A methionine on a loop, its flexible nonpolar side chain following directly on a proline, stands out in the largely polar binding site of this target, a CHRD domain-containing protein.

Target sequence: MIALRKMNLAVVLWALASGVAFGDTVALKADLEPSSEVPPRVSHGHGMLNATFDTSTKSLQWTVTYEGLSGPATAAHFHGPAPVGQNAKVQVPIDKNALASPIKGSAALTEQQVTDLMAGQWYFNVHTAQNPMGEIRGQVLPAN

The binder is a 63-residue minibinder that starts as: MSEPLSPEEREAIYELYADIIEELEELYYDLLEEGGSPRSLRRIELAMYAVSEVFLELMRRSR

Co-folded model of the target and the binder:
Amino acid sequence: MIALRKMNLAVVLWALASGVAFGDTVALKADLEPSSEVPPRVSHGHGMLNATFDTSTKSLQWTVTYEGLSGPATAAHFHGPAPVGQNAKVQVPIDKNALASPIKGSAALTEQQVTDLMAGQWYFNVHTAQNPMGEIRGQVLPAN
Amino acid sequence: MSEPLSPEEREAIYELYADIIEELEELYYDLLEEGGSPRSLRRIELAMYAVSEVFLELMRRSR
């Protein structure tokens, strides 16, 4: 009885004292719509970003699906920092060999990029030749 | 004018287009961050649209 209680307490204290950071993975999403571009676009395009951010490695992994674009995707990026309604510079470009849906990739982020991403100040967009400044866009926000 | 573009020609034009647009967008945001004039930013946007119109014309010929 007492030995079992001490063992349970020791396990808890070991976990706290070891500083073992169980990596926090943050689920993120963005709904990609033409109306979210600045200025808004007229398009049948739509898409969805699903991403996970690993706080211990500062690594972002994403999968983006889209359909209905005016033509082949010519570029895609994470941009920031900007709130809804504002444009910002490229933070993470997507490899131009990885632009077909599904777009998949990963990147290690800087401390400033993590701060901006977790503050909801990043957006993702997909460009086409008909919309070279972007066709569909969405703010990257917590999925929960 | 002329014959449909070969697959190799289409790929080369696509890659050239993508490179040009990427550099123009980079210039756009560099100028924006440095306080570039609205007129200069607008001119970069117009250049991107003009290049895109030429690209679309060329790609239609590939069909």

That methionine is target M133. Binder helix 2 lies against its loop, from A129 to M133, while helix 1 also reaches target strand residues T74 and H79 and loop lysines K89 and K96. All structures and effects on binding described here come from computation, not measurement. Each round makes substitutions in the parent sequence, the best design so far, and is compared with it.

## Round 1: Y17I/D19Y

Y17I/D19Y is predicted to weaken binding greatly. On helix 1, Y17 rests against target T74 and A129, and D19 forms a salt bridge with target K96. Neither replacement keeps a steady contact. Isoleucine probably lacks the ring's reach, and tyrosine lacks the charge, so either loss could matter. The pair is discarded.

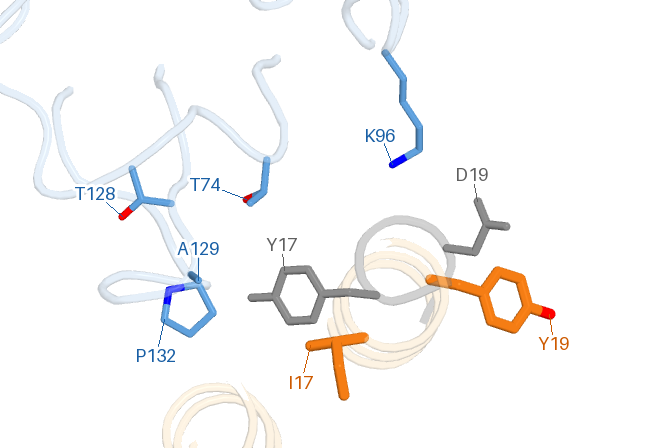
Y17I/D19Y near target T74, K96 and A129, with old side chains in gray, new ones in orange and target residues in blue. These views use one predicted model apiece and draw its polar contacts as dashes; the text goes by what most predictions agree on, which may be fewer bonds.

## Round 2: Y28F/E33I

With Y28F/E33I, predicted binding weakens, and the parent sequence stays. Both positions are on helix 1. F28 still lies against target M133, but I33 touches target K89 without the salt bridge that glutamate makes. Binder Y29 also loses its hydrogen bond to the backbone of target A88. The lost polar interactions are a plausible cause.

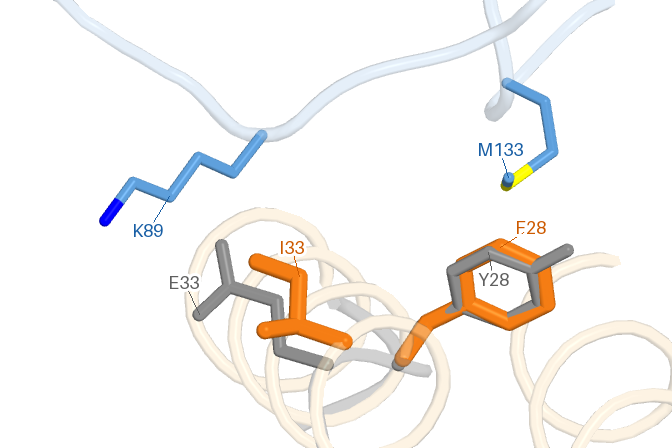
Y28F/E33I with target K89 and M133.

## Round 3: Y28F/L56Q

Y28F/L56Q leaves predicted binding about the same and is not adopted. F28 again meets target M133. On helix 2, Q56 keeps leucine's contact with target A129 but lets go of Q130, while binder Y14 picks up target T74. The hydroxyl of Y28 seems dispensable, which points to E33I as the likelier problem in round 2.

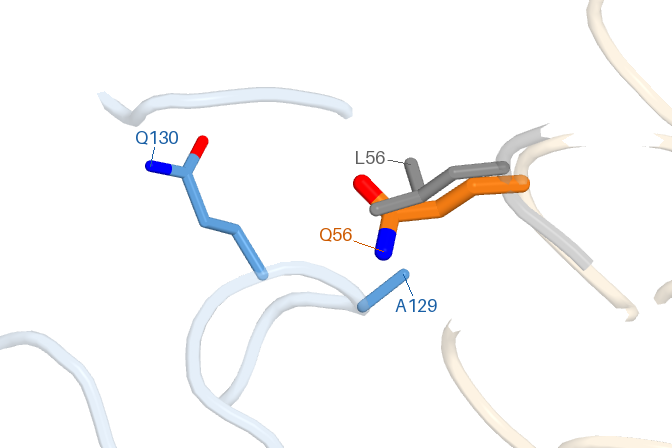
L56Q beside target A129 and Q130.

## Round 4: E22T/Y29N

The helix 1 pair E22T/Y29N sharply weakens modelled binding and is dropped. Position 22 has no lasting target contact in either form. Y29, however, spreads across target H79, N87, A88 and K89 and hydrogen-bonds to the A88 backbone, whereas N29 meets only V90. Losing the broad ring probably outweighs the new contacts of binder E45 and Y49 with target M133.

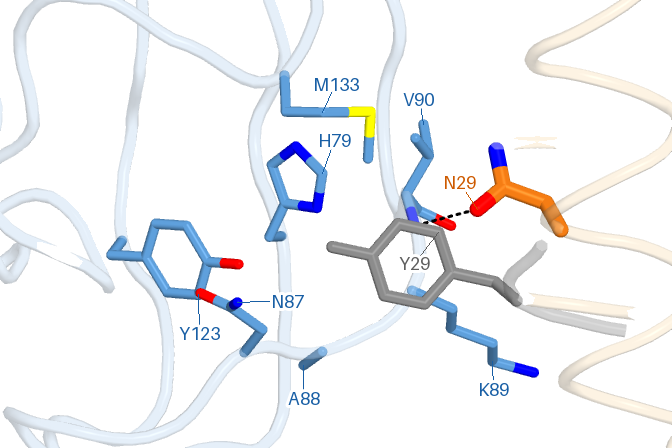
Y29N among target H79, N87, A88, K89 and V90.

## Round 5: M48F/L56A

M48F/L56A, on helix 2, is expected to weaken binding substantially. F48 touches target P132 and M133 just as methionine does, but A56 gives up target A129 and Q130. Binder E25 gains contacts with target H79 and V90, and binder E45 with M133, without rescuing the design. The short alanine or the rigid phenylalanine could be responsible, and neither is kept.

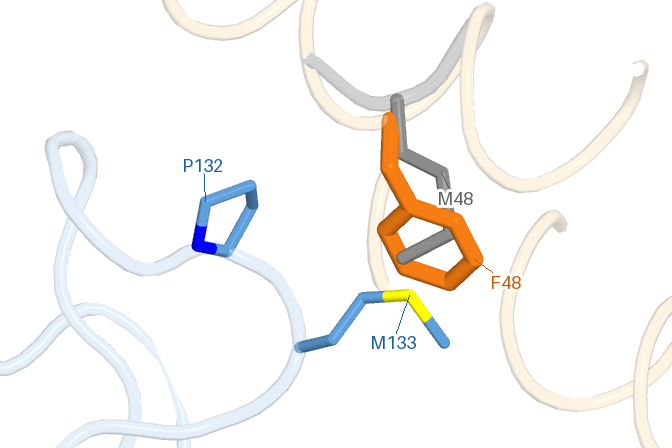
M48F against target P132 and M133.

## Round 6: E25S/S52M

For E25S/S52M, the prediction is much weaker binding, so the parent sequence stands. E25 on helix 1 only grazes target H77, H79 and H127. S52 on helix 2 sits against target A129 and hydrogen-bonds to its backbone. The variant cannot be placed reliably on the target, so its contacts are unknown, though methionine may be too large for such a close approach.

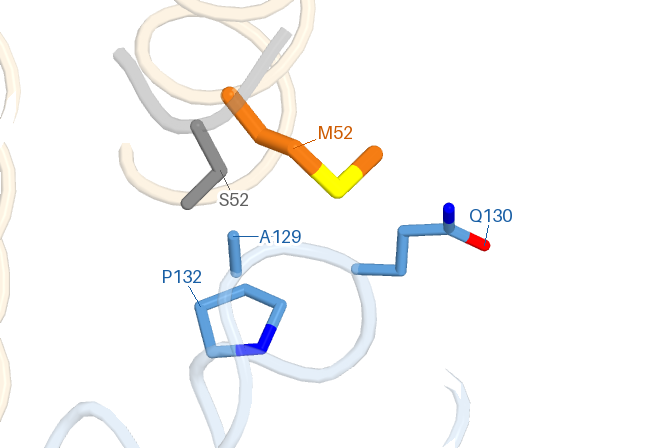
S52M with target A129, Q130 and P132.

## Round 7: Y14I/D19E

Y14I/D19E makes little difference to predicted binding and is not carried forward. Helix 1 loses both the hydrogen bond from Y14 to the backbone of target A73 and the salt bridge from D19 to target K96, and the new residues make no steady contacts. Both interactions appear expendable, suggesting that Y17 is the more serious loss in round 1.

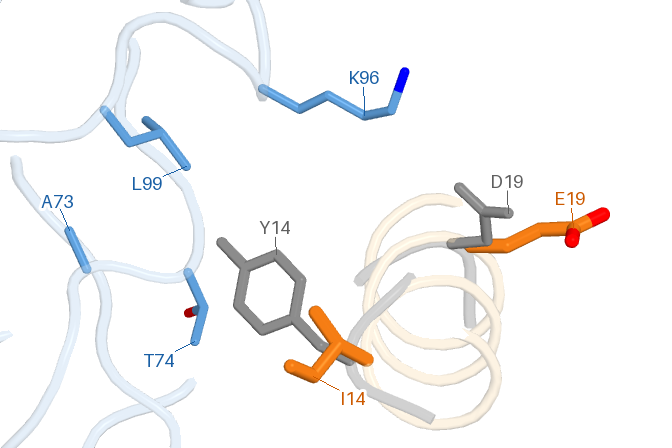
Y14I/D19E near target A73, T74, K96 and L99.

## Round 8: Y14M/I21K

Under Y14M/I21K, computed binding weakens markedly, and the pair is rejected. M14 loses the hydrogen bond to target A73. On the same helix, I21 only brushes target P132, whereas K21 lies against it and hydrogen-bonds to its backbone and to target H127. Binder E15 and E45 also gain contacts with target K96 and M133, respectively. These gains do not explain the result, but partly burying a lysine's charge may cost more than its bonds return.

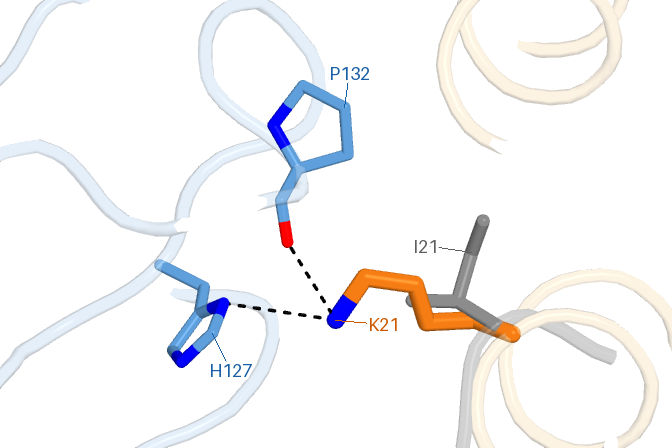
I21K beside target H127 and P132.

## Round 9: I21S/E23A

I21S/E23A is predicted to leave binding essentially unchanged, and the parent sequence is retained. S21 gives up the faint touch on target P132, and position 23, also on helix 1, has no steady contact before or after. Since isoleucine seems unnecessary at 21, any harm done there in round 8 more likely comes from adding lysine.

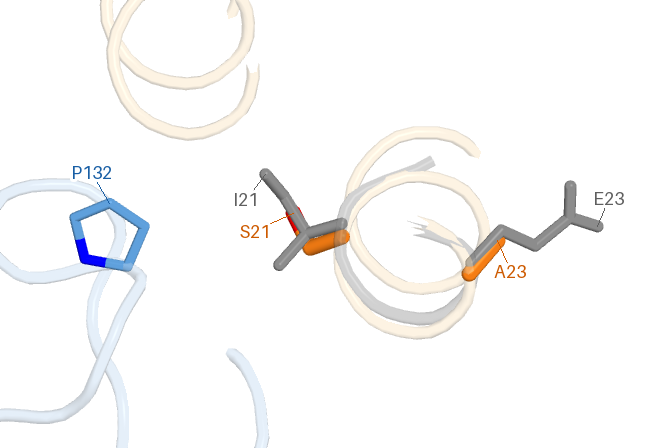
I21S/E23A with target P132.

## Round 10: Y14F/L56I

Y14F/L56I is predicted to strengthen binding, and this variant becomes the parent sequence. Without the hydroxyl, position 14 trades its hydrogen bond to target A73 for packing against T74, whose methyl group can suit a nonpolar ring. I56 keeps leucine's contacts with target A129 and Q130, perhaps with a snugger fit. Because the substitutions arrive together, neither can take sole credit.

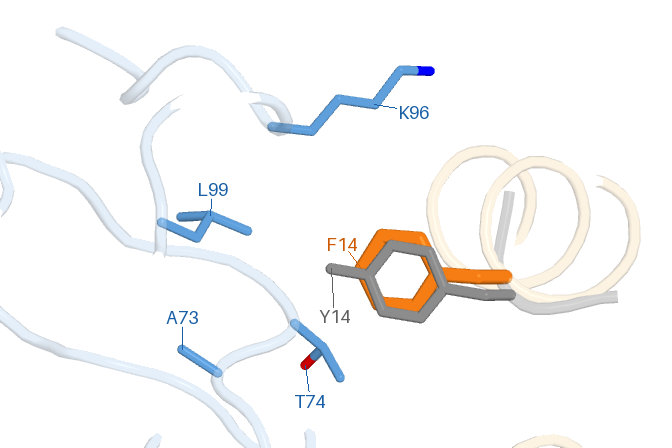
Y14F near target A73, T74, K96 and L99.

## Round 11: A18L/Y28R

A18L/Y28R weakens predicted binding considerably and is set aside. On helix 1, A18 hardly reaches target T74 and K96, while L18 settles against T74. R28 still touches target M133, as binder E45 and Y49 now do, but binder Y29 loses its hydrogen bond to target A88. A charged arginine may be a poorer partner for methionine than an aromatic ring, although leucine could share the blame.

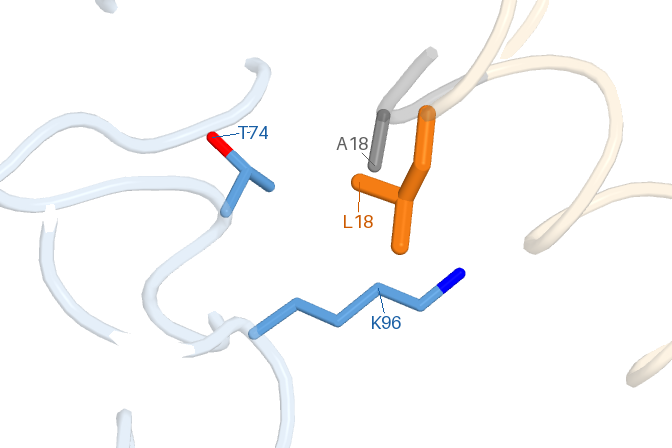
A18L with target T74 and K96.

## Round 12: S52I/I56F

S52I/I56F brings a steep fall in expected binding strength, so neither substitution stays. In the parent sequence, both residues touch target A129, and I56 also meets Q130. The variant yields no trustworthy bound arrangement. Enlarging side chains a helical turn apart could crowd this target loop, an interpretation consistent with round 6.

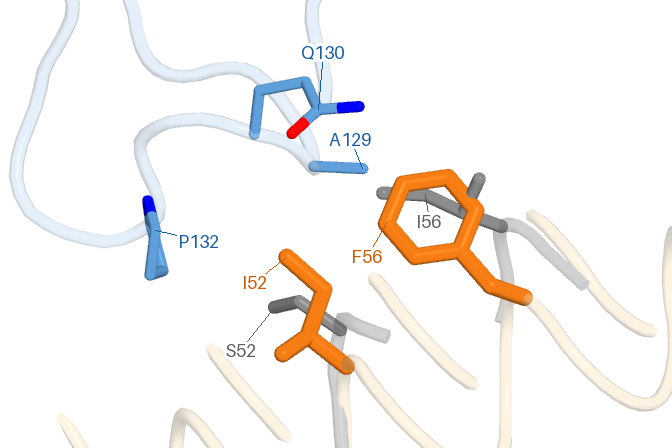
S52I/I56F beside target A129, Q130 and P132.

## Round 13: E15D/Y17V

E15D/Y17V is computed to weaken binding severely and is discarded. The shorter D15 loses the salt bridge that E15 makes from helix 1 to target K96 in this parent sequence. V17 loses target T74 and A129, while binder S52 gains target P132, as in round 1. The repeated pattern suggests that a branched aliphatic residue cannot replace Y17, though neither round changes it alone.

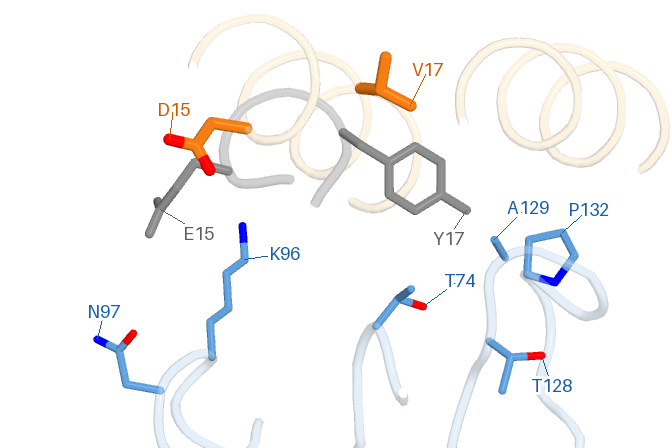
E15D/Y17V near target T74, K96, A129 and P132.

## Round 14: F14A/S52P

With F14A/S52P, modelled binding is far weaker, and the parent sequence holds. The pair removes the ring resting on target T74 and the serine resting on target A129. The resulting complex is too uncertain to read contacts from. Proline is not bulky, but it lacks a backbone amide hydrogen and may distort helix 2 where it meets the target.

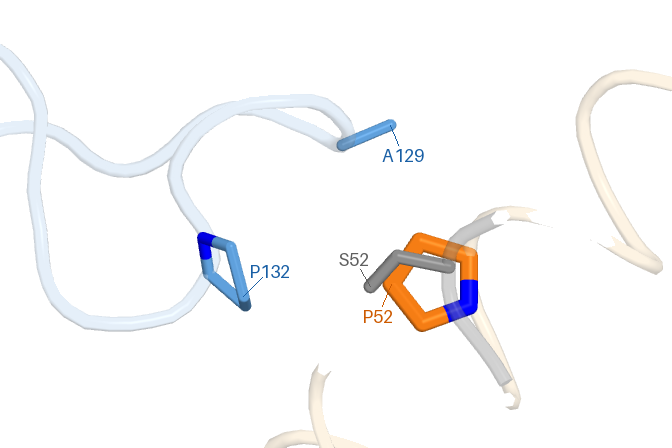
S52P with target A129 and P132.

## Round 15: F14I/A18I

After F14I/A18I, predicted binding holds roughly level, and the pair is not taken up. I14 loses the ring's contact with target T74, while I18 lies against T74 and K96, which alanine scarcely reaches. A gain at one turn of helix 1 may offset a loss at the previous turn.

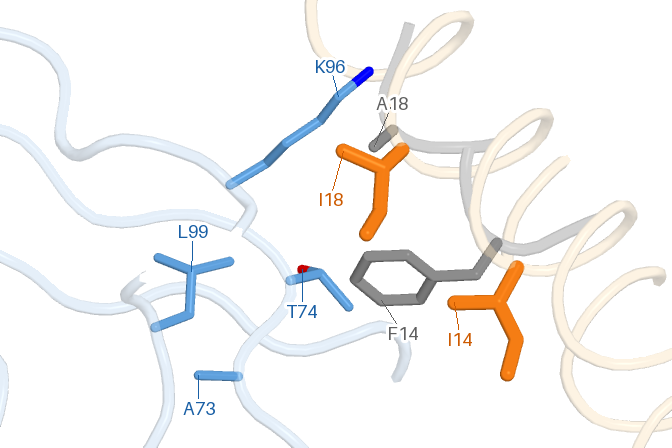
F14I/A18I near target A73, T74, K96 and L99.

## Round 16: A18Y/Y29F

A18Y/Y29F strengthens predicted binding and joins the parent sequence. Y18 rests against target K96, whose long, positively charged side chain can suit an aromatic ring. F29 gives up the hydrogen bond to target A88 but still covers N87, A88 and K89, and adds H79. Binder E22 gains a hydrogen bond to target H77, while binder Y17 loses target A129 and binder D19 loses its salt bridge to K96. Either substitution, or both, may supply the benefit.

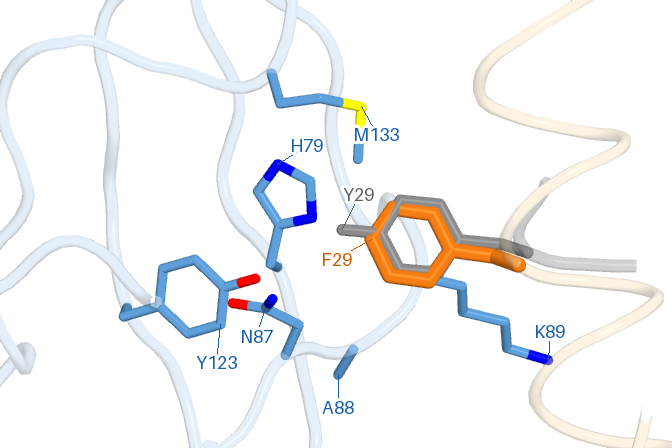
Y29F among target H79, N87, A88 and K89.

## The resulting design

The best design overall carries Y14F/A18Y/Y29F/L56I. Its interface is modelled with confidence, and it is predicted to bind much more strongly than the starting design.

Final sequence: MSEPLSPEEREAIFELYYDIIEELEELYFDLLEEGGSPRSLRRIELAMYAVSEVFIELMRRSR

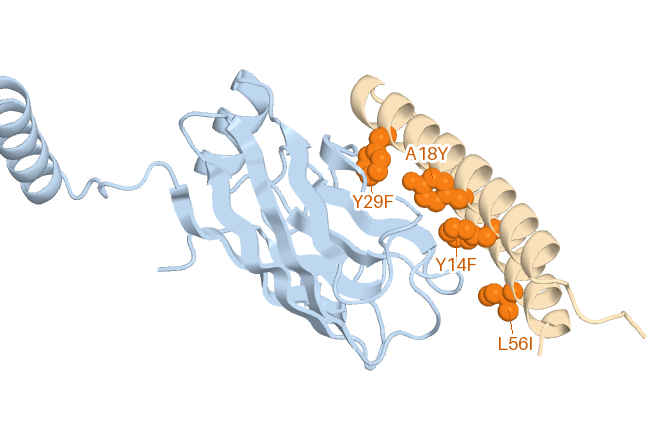
The final complex, with the target in pale blue, the binder in pale orange and the side chains changed by Y14F/A18Y/Y29F/L56I as orange spheres.

On helix 1, the predictions favor an aromatic face: F14 and Y17 on target T74, F14 and Y18 on target K96, tyrosine or phenylalanine at 28 on target M133, and F29 across target H79 and N87 to K89. The hydroxyls at 14, 28 and 29 appear unnecessary. Glutamates complement the rings, with E15 pairing with target K96 and E22 bonding to target H77. E33 seems worth keeping too, although its initial salt bridge is absent from the final interface.

On helix 2, they favor M48 and Y49 against target P132, with M48 also on M133, and a small serine at 52 alongside nonpolar F55 and I56 against target A129.

Because the substitutions come in pairs, the warnings are inferences. The predictions argue against smaller nonaromatic residues at binder positions 17 and 29, positive charge at 21 or 28, phenylalanine at 48 together with alanine at 56, and bulk or proline at 52.